# A minibinder against a bacterial TIM barrel protein

The starting design is a helical minibinder of 66 residues, resting mainly on loops of its target, a bacterial xylose isomerase-like TIM barrel domain-containing protein. All the structures and binding outcomes described here come from computational prediction, not from measurement.

Target sequence: MKIGMITDSLGNLSFEEMLRASAEFGLETLEFACGNWSSAPHINLAAMLDSAAARSEFVAKVQDHGLTIAALNCSGNPLHPGSQGKKHHQVTQDTIRLASLMGIDRVVMMSGLPGGPGDANPNWIITDWPPECADIQRYQWDDCIIPYWRDLVKFSNNLGISKLCLELHGHQAVYNVHTLFRLRDAVGETVGANYDPSHPMWMGADPIAAVRKLGSAIYYVHAKDTRVEPIPAGIDGTLDARAPNHYAERAWNYITLGYGHGELWWRQFCTALEQVGYDDVLSIEHEDMILSPMEGMRKSVALLRNVAINLA

Starting design: MTRLQELFDLSEEDARWVKQIFAKAKGNALDDADLDDPENVAAVRKMVELTRENGLTFGIVYRMFR

Predicted starting complex, target first:
Amino acid sequence: MKIGMITDSLGNLSFEEMLRASAEFGLETLEFACGNWSSAPHINLAAMLDSAAARSEFVAKVQDHGLTIAALNCSGNPLHPGSQGKKHHQVTQDTIRLASLMGIDRVVMMSGLPGGPGDANPNWIITDWPPECADIQRYQWDDCIIPYWRDLVKFSNNLGISKLCLELHGHQAVYNVHTLFRLRDAVGETVGANYDPSHPMWMGADPIAAVRKLGSAIYYVHAKDTRVEPIPAGIDGTLDARAPNHYAERAWNYITLGYGHGELWWRQFCTALEQVGYDDVLSIEHEDMILSPMEGMRKSVALLRNVAINLA
Amino acid sequence: MTRLQELFDLSEEDARWVKQIFAKAKGNALDDADLDDPENVAAVRKMVELTRENGLTFGIVYRMFR
């Protein structure tokens, strides 16, 4: 397994500073976010599309630090019913186009989430009740999600990009193993998982069991941890809409690797990945209200060095 | 010297922090054209002024106040 990072984890650093820090940590590979919900701190999507020289210079700088490029990222909501959906769709297509031009075989993203009929905002249907939930879900899947993804898969395959890595994430149409397989059954194996265990951790799933079920559908992995807080989660459960700055009161928090789940849990997670044949990147995504980006990255790399299988 | 740096007297690093804070808060990257919208300028100004008035860094604000 390779240790990598989505560079947004060091988004406060310049491109050159980020490359030096990544080499110092002993990272092997990088994931670059190109827009949408990312500020795109280390890559200029438009400039990279317009210039072969810009693409060559970018790759050369990354390689000069002993690093490779594992993936591009365009996580967003291209199914948003408002103008954001169109903007995010354009960035999604442009990111896939850039991956093709650069010879990068994976694009990390999210499924998106439509509204119900006539809605101005996305609508995350996760219960069978009230009675309209079934009809809204049928509309969302039949009229929005499947048609969009059929077209995007065709677009992606025509550019030679056969791995669209969907993060199983909250407030998305694809948020668990079942919904990923529903989409794959409809649009084929170009769609696979970016498996980030931090999201199923708060949703009450077992990521180790999920890895075994997903099998060869795992195309990419985000290494990110969640701490489920025993007292508030024990009182209210894990459905919690409070902002992250309420970390002392929330039912769960994103946290630096090892502060939510110990080394034994991460050994078991890596063992499950190896058992299903995943031997590729563990891409660290640092998001923590306490530890700084540099300390969080240092500690996350140290943990993964101890638990990852066959790392060089 | 980006337009964001000039409007708010920000270093390169502080401008990168401000962009990250904006992307998390608004769900879109902040580009130069977005600074033509008075609502975006007002939101950034409020965040910058509160950070400076309280003696905080933008890195701390990114982690604590989102």

The binder's helix 2 lays Glu13, Arg16, Trp17 and Gln20 along the target loop running from Gly11 to Ser14. Farther on, its Ala23 and Ala29 rest against the target's Ser39, Lys24 pairs with the target's Glu287, and Asn28 hydrogen bonds to the target's His88. Near the binder's C-terminus, Arg63 and Arg66 touch the target's Ser292 and Pro244, respectively.

Each mutant is made from, and compared with, the best design so far, called the baseline.

## Helix 2 at the target's Asn12 loop

Glu13Lys leaves predicted affinity essentially unchanged. The glutamate hydrogen bonds to the target's Asn12, while the lysine finds no lasting partner, and the binder's Arg66 also slips off the target's Pro244. Since even a charge reversal is tolerated, that hydrogen bond probably contributes little. The baseline keeps Glu13.

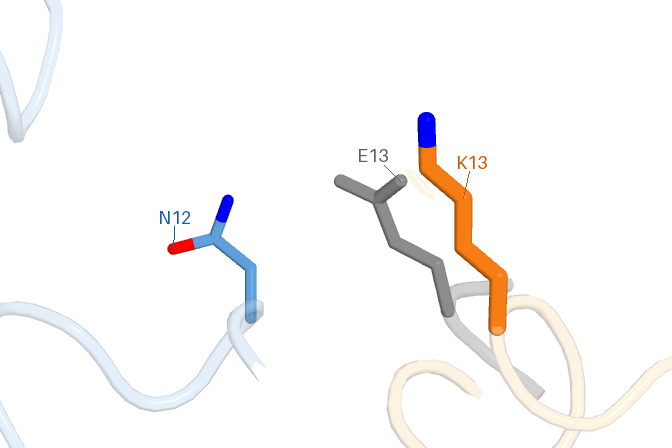
Glu13Lys beside the target's Asn12, with the old side chain in gray, the new one in orange and target residues in blue. Each close-up shows one of several predicted models, with close polar atoms joined by dashes; a bond that most other predictions lack is treated as absent in the text.

With Arg16Trp, predicted binding is much weaker. Arginine hydrogen bonds to the backbone of the target's Asn12, lies along Asn12, Leu13 and Ser14, and forms a salt bridge with the target's Glu17. The mutant cannot be placed reliably, perhaps because a rigid, neutral indole can neither follow the loop nor pair with the carboxylate.

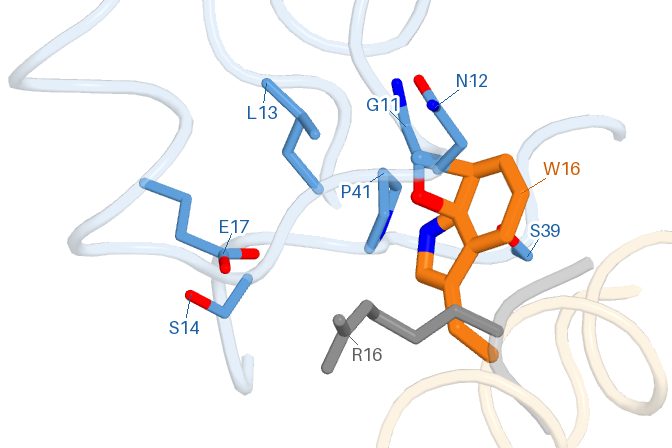
Arg16Trp with the target's Gly11 to Ser14 and Glu17.

Trp17Asn performs about as well as the baseline in silico. The tryptophan leans on the target's Asn12, which the smaller asparagine only grazes, and Arg66 again leaves the target's Pro244. The large ring seems dispensable, but removing it gains nothing, so Trp17 stays.

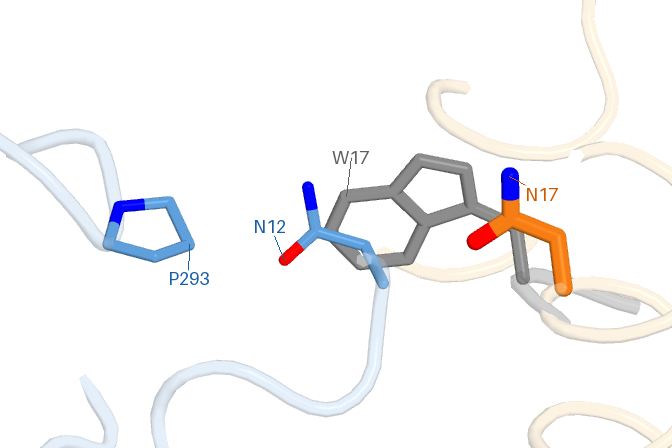
Trp17Asn near the target's Asn12 and Pro293.

## Around the target's Ser39, His88 and Gly11

Ala23Tyr together with Ala29His is strongly disfavored by the calculation. Both alanines sit against the target's Ser39, and with rings in their place no dependable binding mode emerges. Crowding is a plausible cause, though either change or both could be responsible.

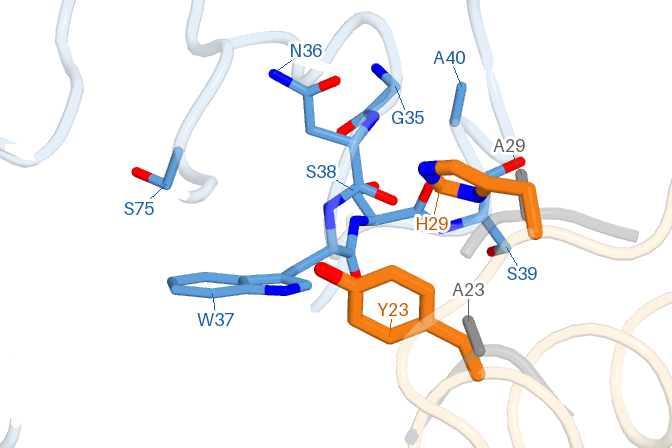
Ala23Tyr and Ala29His, laid onto the earlier design's pose, beside the target's Gly35 to Ala40.

Asn28Asp is expected to hurt binding. The asparagine hydrogen bonds to the target's His88, whereas the aspartate mutant's position on the target is uncertain. The two side chains are nearly the same shape, which points to the added negative charge or the lost amide, but the contacts do not show why either would matter.

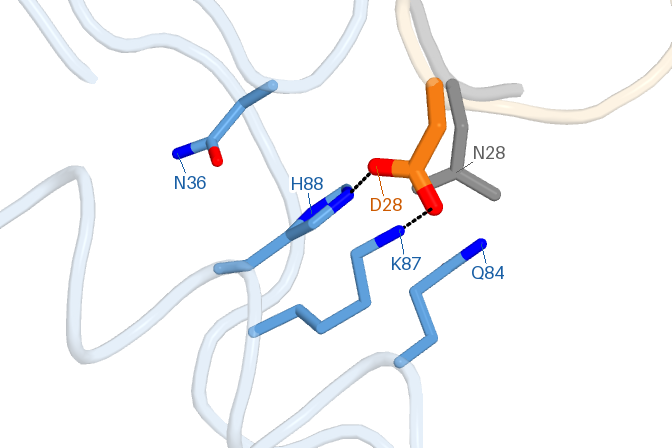
Asn28Asp among the target's Asn36, Gln84, Lys87 and His88.

Predicted affinity is far lower for Gln20Ser. Glutamine lies against the target's Gly11 and hydrogen bonds to its backbone, and the serine mutant has no well-defined docking. Glycine leaves the main chain exposed for a neighbor to cover, and serine is probably too short to reach it.

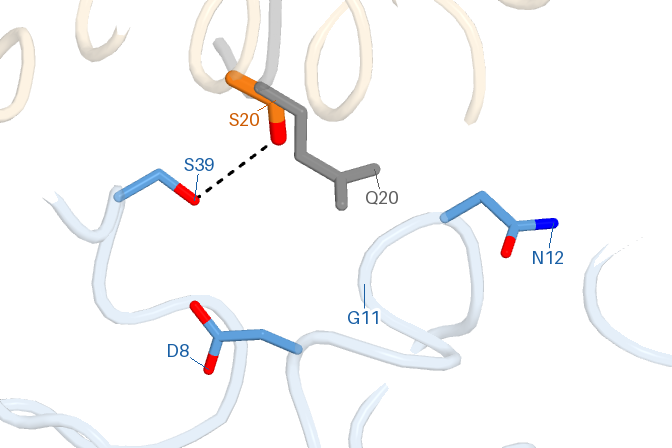
Gln20Ser with the target's Asp8, Gly11, Asn12 and Ser39.

Ala29Lys outperforms the baseline in silico. Like the alanine, the lysine rests on the target's Ser39, and it makes no salt bridge. The differences lie elsewhere: the binder's Arg63 and Met64 gain contact with the target's Met289 and Asn245, respectively, while Arg66 leaves the target's Pro244. The binder may be settling a little differently, since the local contact does not explain the gain. Lys29 joins the baseline.

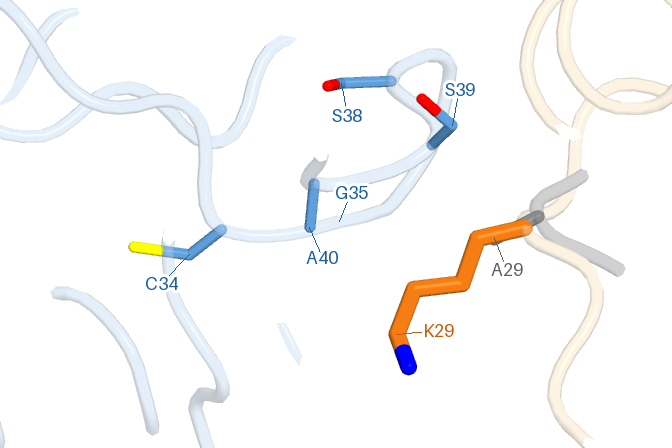
Ala29Lys beside the target's Gly35, Ser38, Ser39 and Ala40.

Combining Ala23Leu with Lys29Asn makes predicted binding far weaker. Both original residues touch the target's Ser39, and the double mutant finds no convincing position. Leucine may be too bulky where a methyl group fits, but its effect cannot be separated from the loss of the lysine.

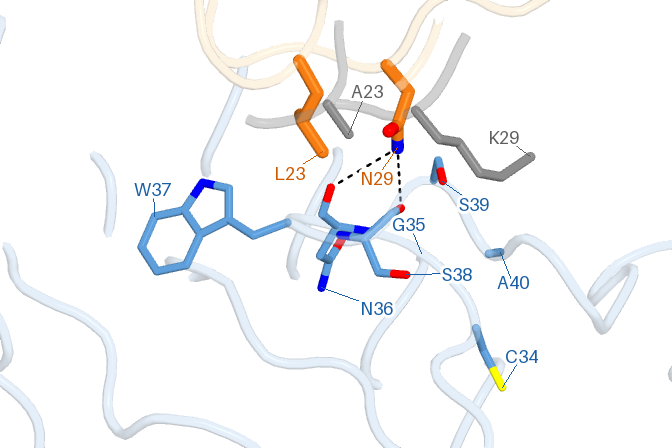
Lys29Asn and Ala23Leu with the target's Cys34 to Ala40.

Arg16Gln paired with Ala23Ser underperforms by a wide margin in silico. Glutamine lacks the charge and length that arginine brings to the target's Glu17 and Asn12 loop, while serine adds a hydroxyl next to the target's Ser39. The modelled complex is too uncertain to show new contacts, and this mutant alone cannot apportion the loss.

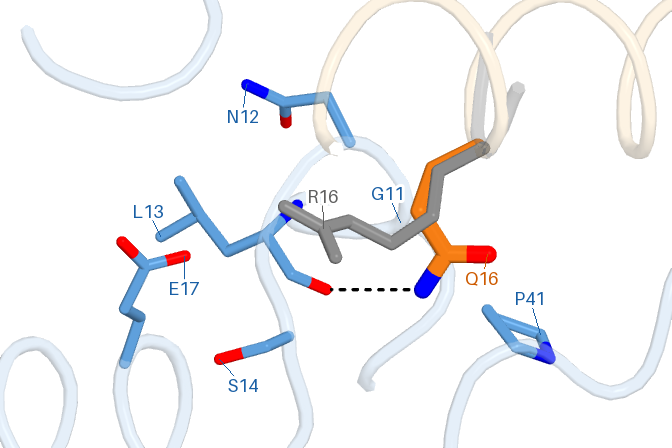
Arg16Gln near the target's Asn12, Leu13, Ser14 and Glu17.

## The binder's C-terminal residue

Arg66Tyr is favored by the calculation. In the current baseline, the arginine lies against the target's Glu287 and forms a salt bridge with it, but also comes close to the target's positively charged Lys224. Tyrosine only brushes the target's Pro244 and Glu287. With so little new contact, relief of charge repulsion is a reasonable inference, and a reminder to judge a salt bridge along with its surroundings. Tyr66 is carried forward.

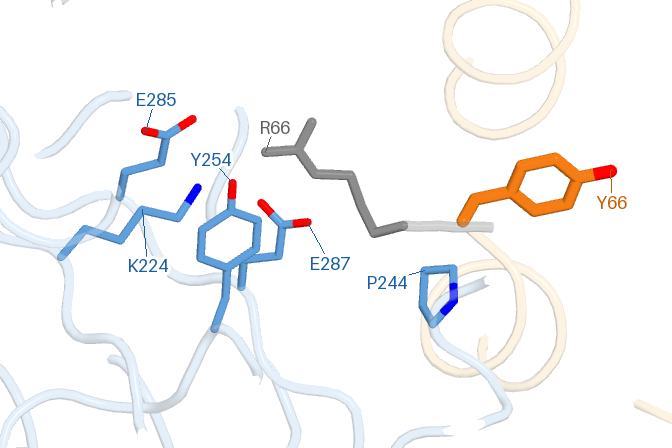
Arg66Tyr among the target's Lys224, Pro244, Tyr254 and Glu287.

## The face of helix 2

For Arg16Lys, predicted affinity is much lower, and the binder's placement becomes unreliable. Lysine could in principle still pair with the target's Glu17, so positive charge alone seems insufficient. Arginine's flat guanidinium group offers more hydrogen bond donors, which may be what lets it engage both the target's Asn12 backbone and that carboxylate.

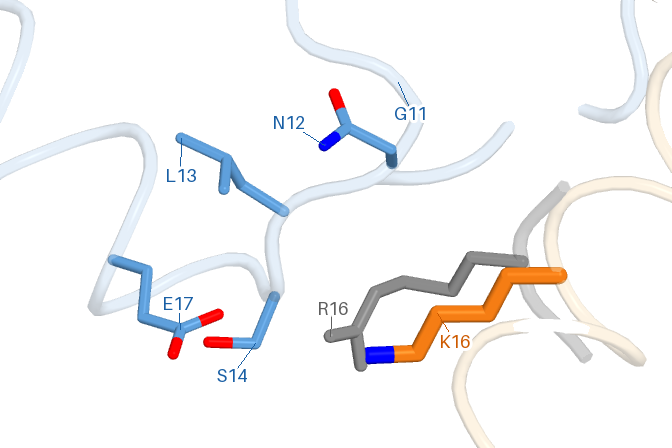
Arg16Lys with the target's Gly11 to Ser14 and Glu17.

The calculation strongly disfavors Arg16His. Histidine touches the target's Gly11 and Asn12 and hydrogen bonds to their backbone, but gives up arginine's contacts with the target's Leu13, Ser14 and Glu17. The binder also loses the salt bridge from Lys24 to the target's Glu287 and the hydrogen bond from Asn28 to the target's His88. Backbone bonding apparently cannot substitute for arginine's combination of reach and charge.

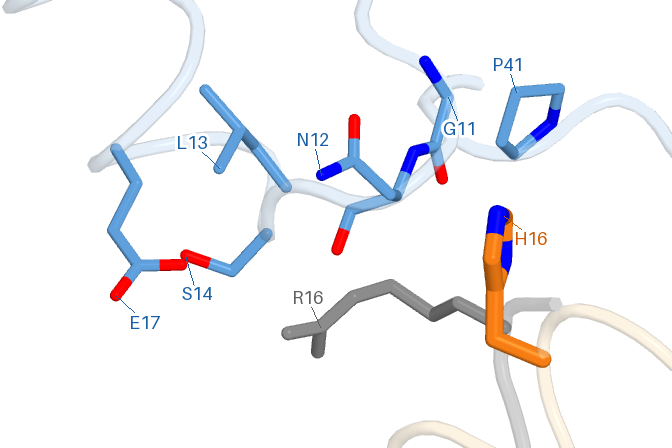
Arg16His against the target's Gly11 to Ser14 and Glu17.

On its own, Ala23Ser is expected to hurt considerably. Alanine in this baseline nestles against the target's Ser38 and Ser39. Serine retains only Ser39, though it adds a hydrogen bond to that residue's backbone. The spot seems to suit a small nonpolar group, and the new bond may not repay the cost of stripping water from a hydroxyl. This change could also account for the earlier loss when it was paired with Arg16Gln.

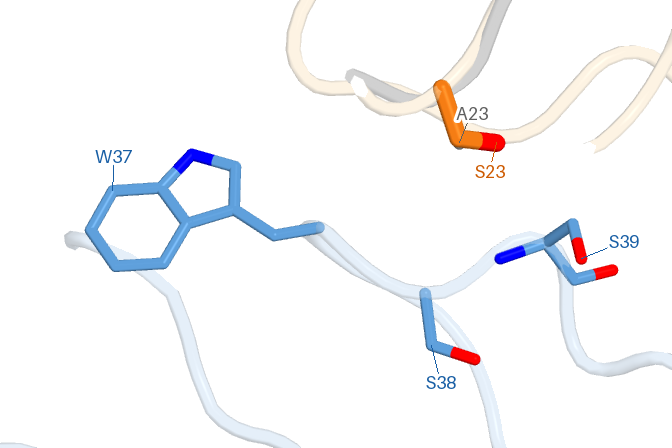
Ala23Ser beside the target's Trp37, Ser38 and Ser39.

Gln20Thr gives much weaker predicted binding. Threonine loses both the hydrogen bond and the packing at the target's Gly11, and merely skims the target's Ser39. The binder's Arg16 and Ala23 also lose their packing against the target's Asn12 and Ser38, respectively. As with serine, a short side chain appears to leave this part of the helix poorly supported.

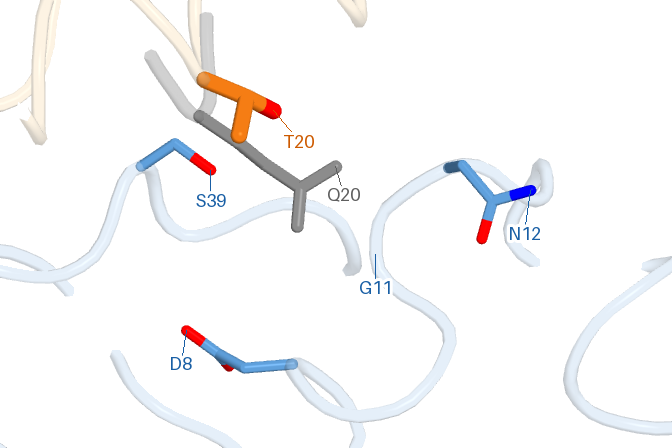
Gln20Thr with the target's Asp8, Gly11, Asn12 and Ser39.

## Helix 5 and the contacts at the target's Gly11 and His88

Arg63Asn lowers predicted affinity sharply. In this baseline, the arginine hydrogen bonds to the backbone of the target's Ile290, while asparagine only rests against the target's Met289. A long donor probably suits this loop because it can reach main-chain carbonyls that a short amide cannot.

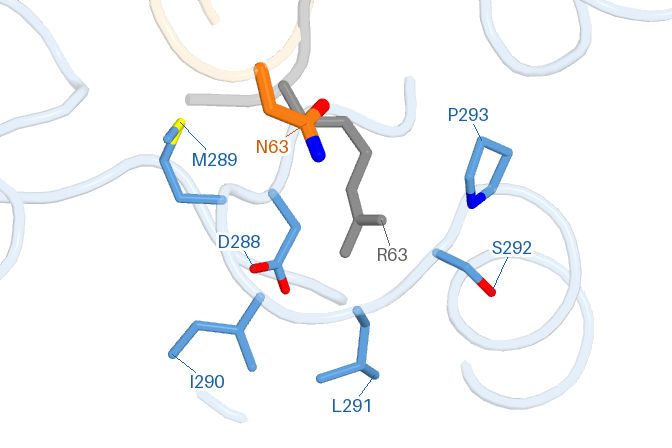
Arg63Asn along the target's Asp288 to Pro293.

With Gln20Met and Phe65Tyr together, predicted binding is stronger. Methionine keeps glutamine's packing on the target's Gly11 without the hydrogen bond. At position 65, the phenylalanine's contact with the target's Asn245 gives way to a glancing one between tyrosine and the target's Pro244. Neither change can be credited alone, but set beside serine and threonine, methionine suggests that length matters more than polarity at position 20. Both changes enter the baseline.

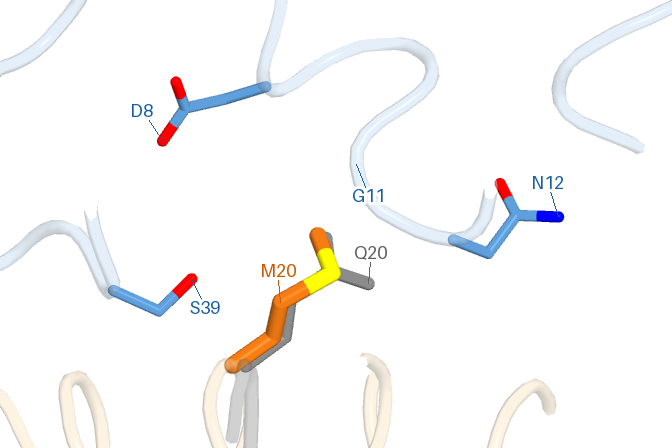
Gln20Met with the target's Asp8, Gly11, Asn12 and Ser39.

Asn28Ser is expected to help. Serine gives up the side-chain hydrogen bond to the target's His88 and makes only faint contact with the target's Asn36. The binder's Lys24 also loses its salt bridge to the target's Glu287, and Lys29 leaves the target's Ser39. These losses do not explain a gain, although His88 now hydrogen bonds to the backbone of the binder's Gly27, so a small neutral residue may let the loop sit more comfortably. The change is kept.

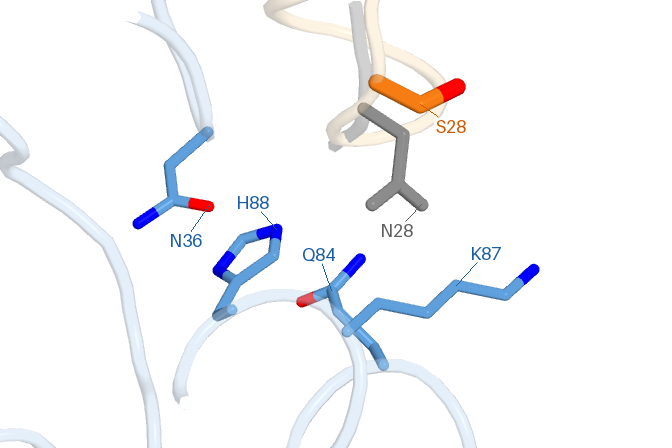
Asn28Ser among the target's Asn36, Gln84, Lys87 and His88.

## The resulting complex

The best design overall carries Gln20Met, Asn28Ser, Ala29Lys, Phe65Tyr and Arg66Tyr. Its predicted binding is much stronger than the starting design's, and its interface is modelled with confidence. Tyr66 now lies against the target's Pro244, Glu287, Asp288 and Met289, while Arg63 hydrogen bonds to the backbone of the target's Met289. Arg16 keeps its hold on the target's Asn12 to Ser14, though its salt bridge to the target's Glu17 is no longer seen.

Final design: MTRLQELFDLSEEDARWVKMIFAKAKGSKLDDADLDDPENVAAVRKMVELTRENGLTFGIVYRMYY

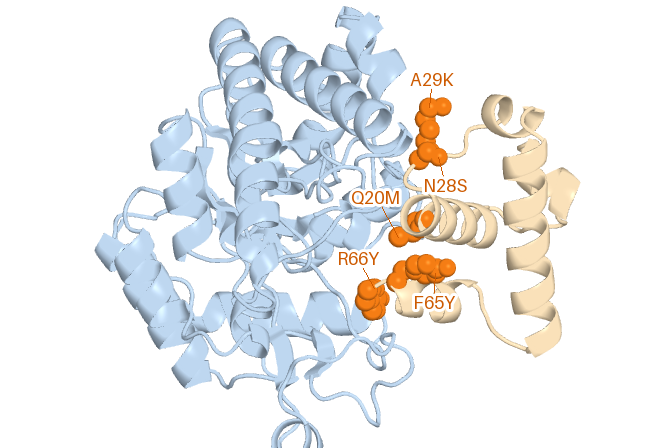
The whole final complex, with the target in pale blue, the binder in pale orange and the side chains that differ from the start as orange spheres.

## What this target wants from a binder

The predictions favor an interface carried by binder positions 16, 20, 23 and 63. They call for arginine at 16 along the target's Asn12 loop, a long unbranched side chain such as methionine or glutamine at 20 over the target's Gly11, and alanine at 23 against the target's Ser38 and Ser39. Arginine at 63 is preferred for reaching the target's backbone around Met289 and Ile290.

Around that core, the calculations favor serine at 28, lysine at 29 and a neutral tyrosine at 66, where a positive charge can approach the target's Lys224. Tyrosine at 65 is supported only in company with Met20, and positions 13 and 17 tolerate the changes tried. The predictions argue against replacing Arg16, even with lysine, shortening 20 or 63, adding a hydroxyl or probably bulk at 23, and placing aspartate at 28. Here they often reward a side chain's reach and fit more than an extra hydrogen bond or salt bridge.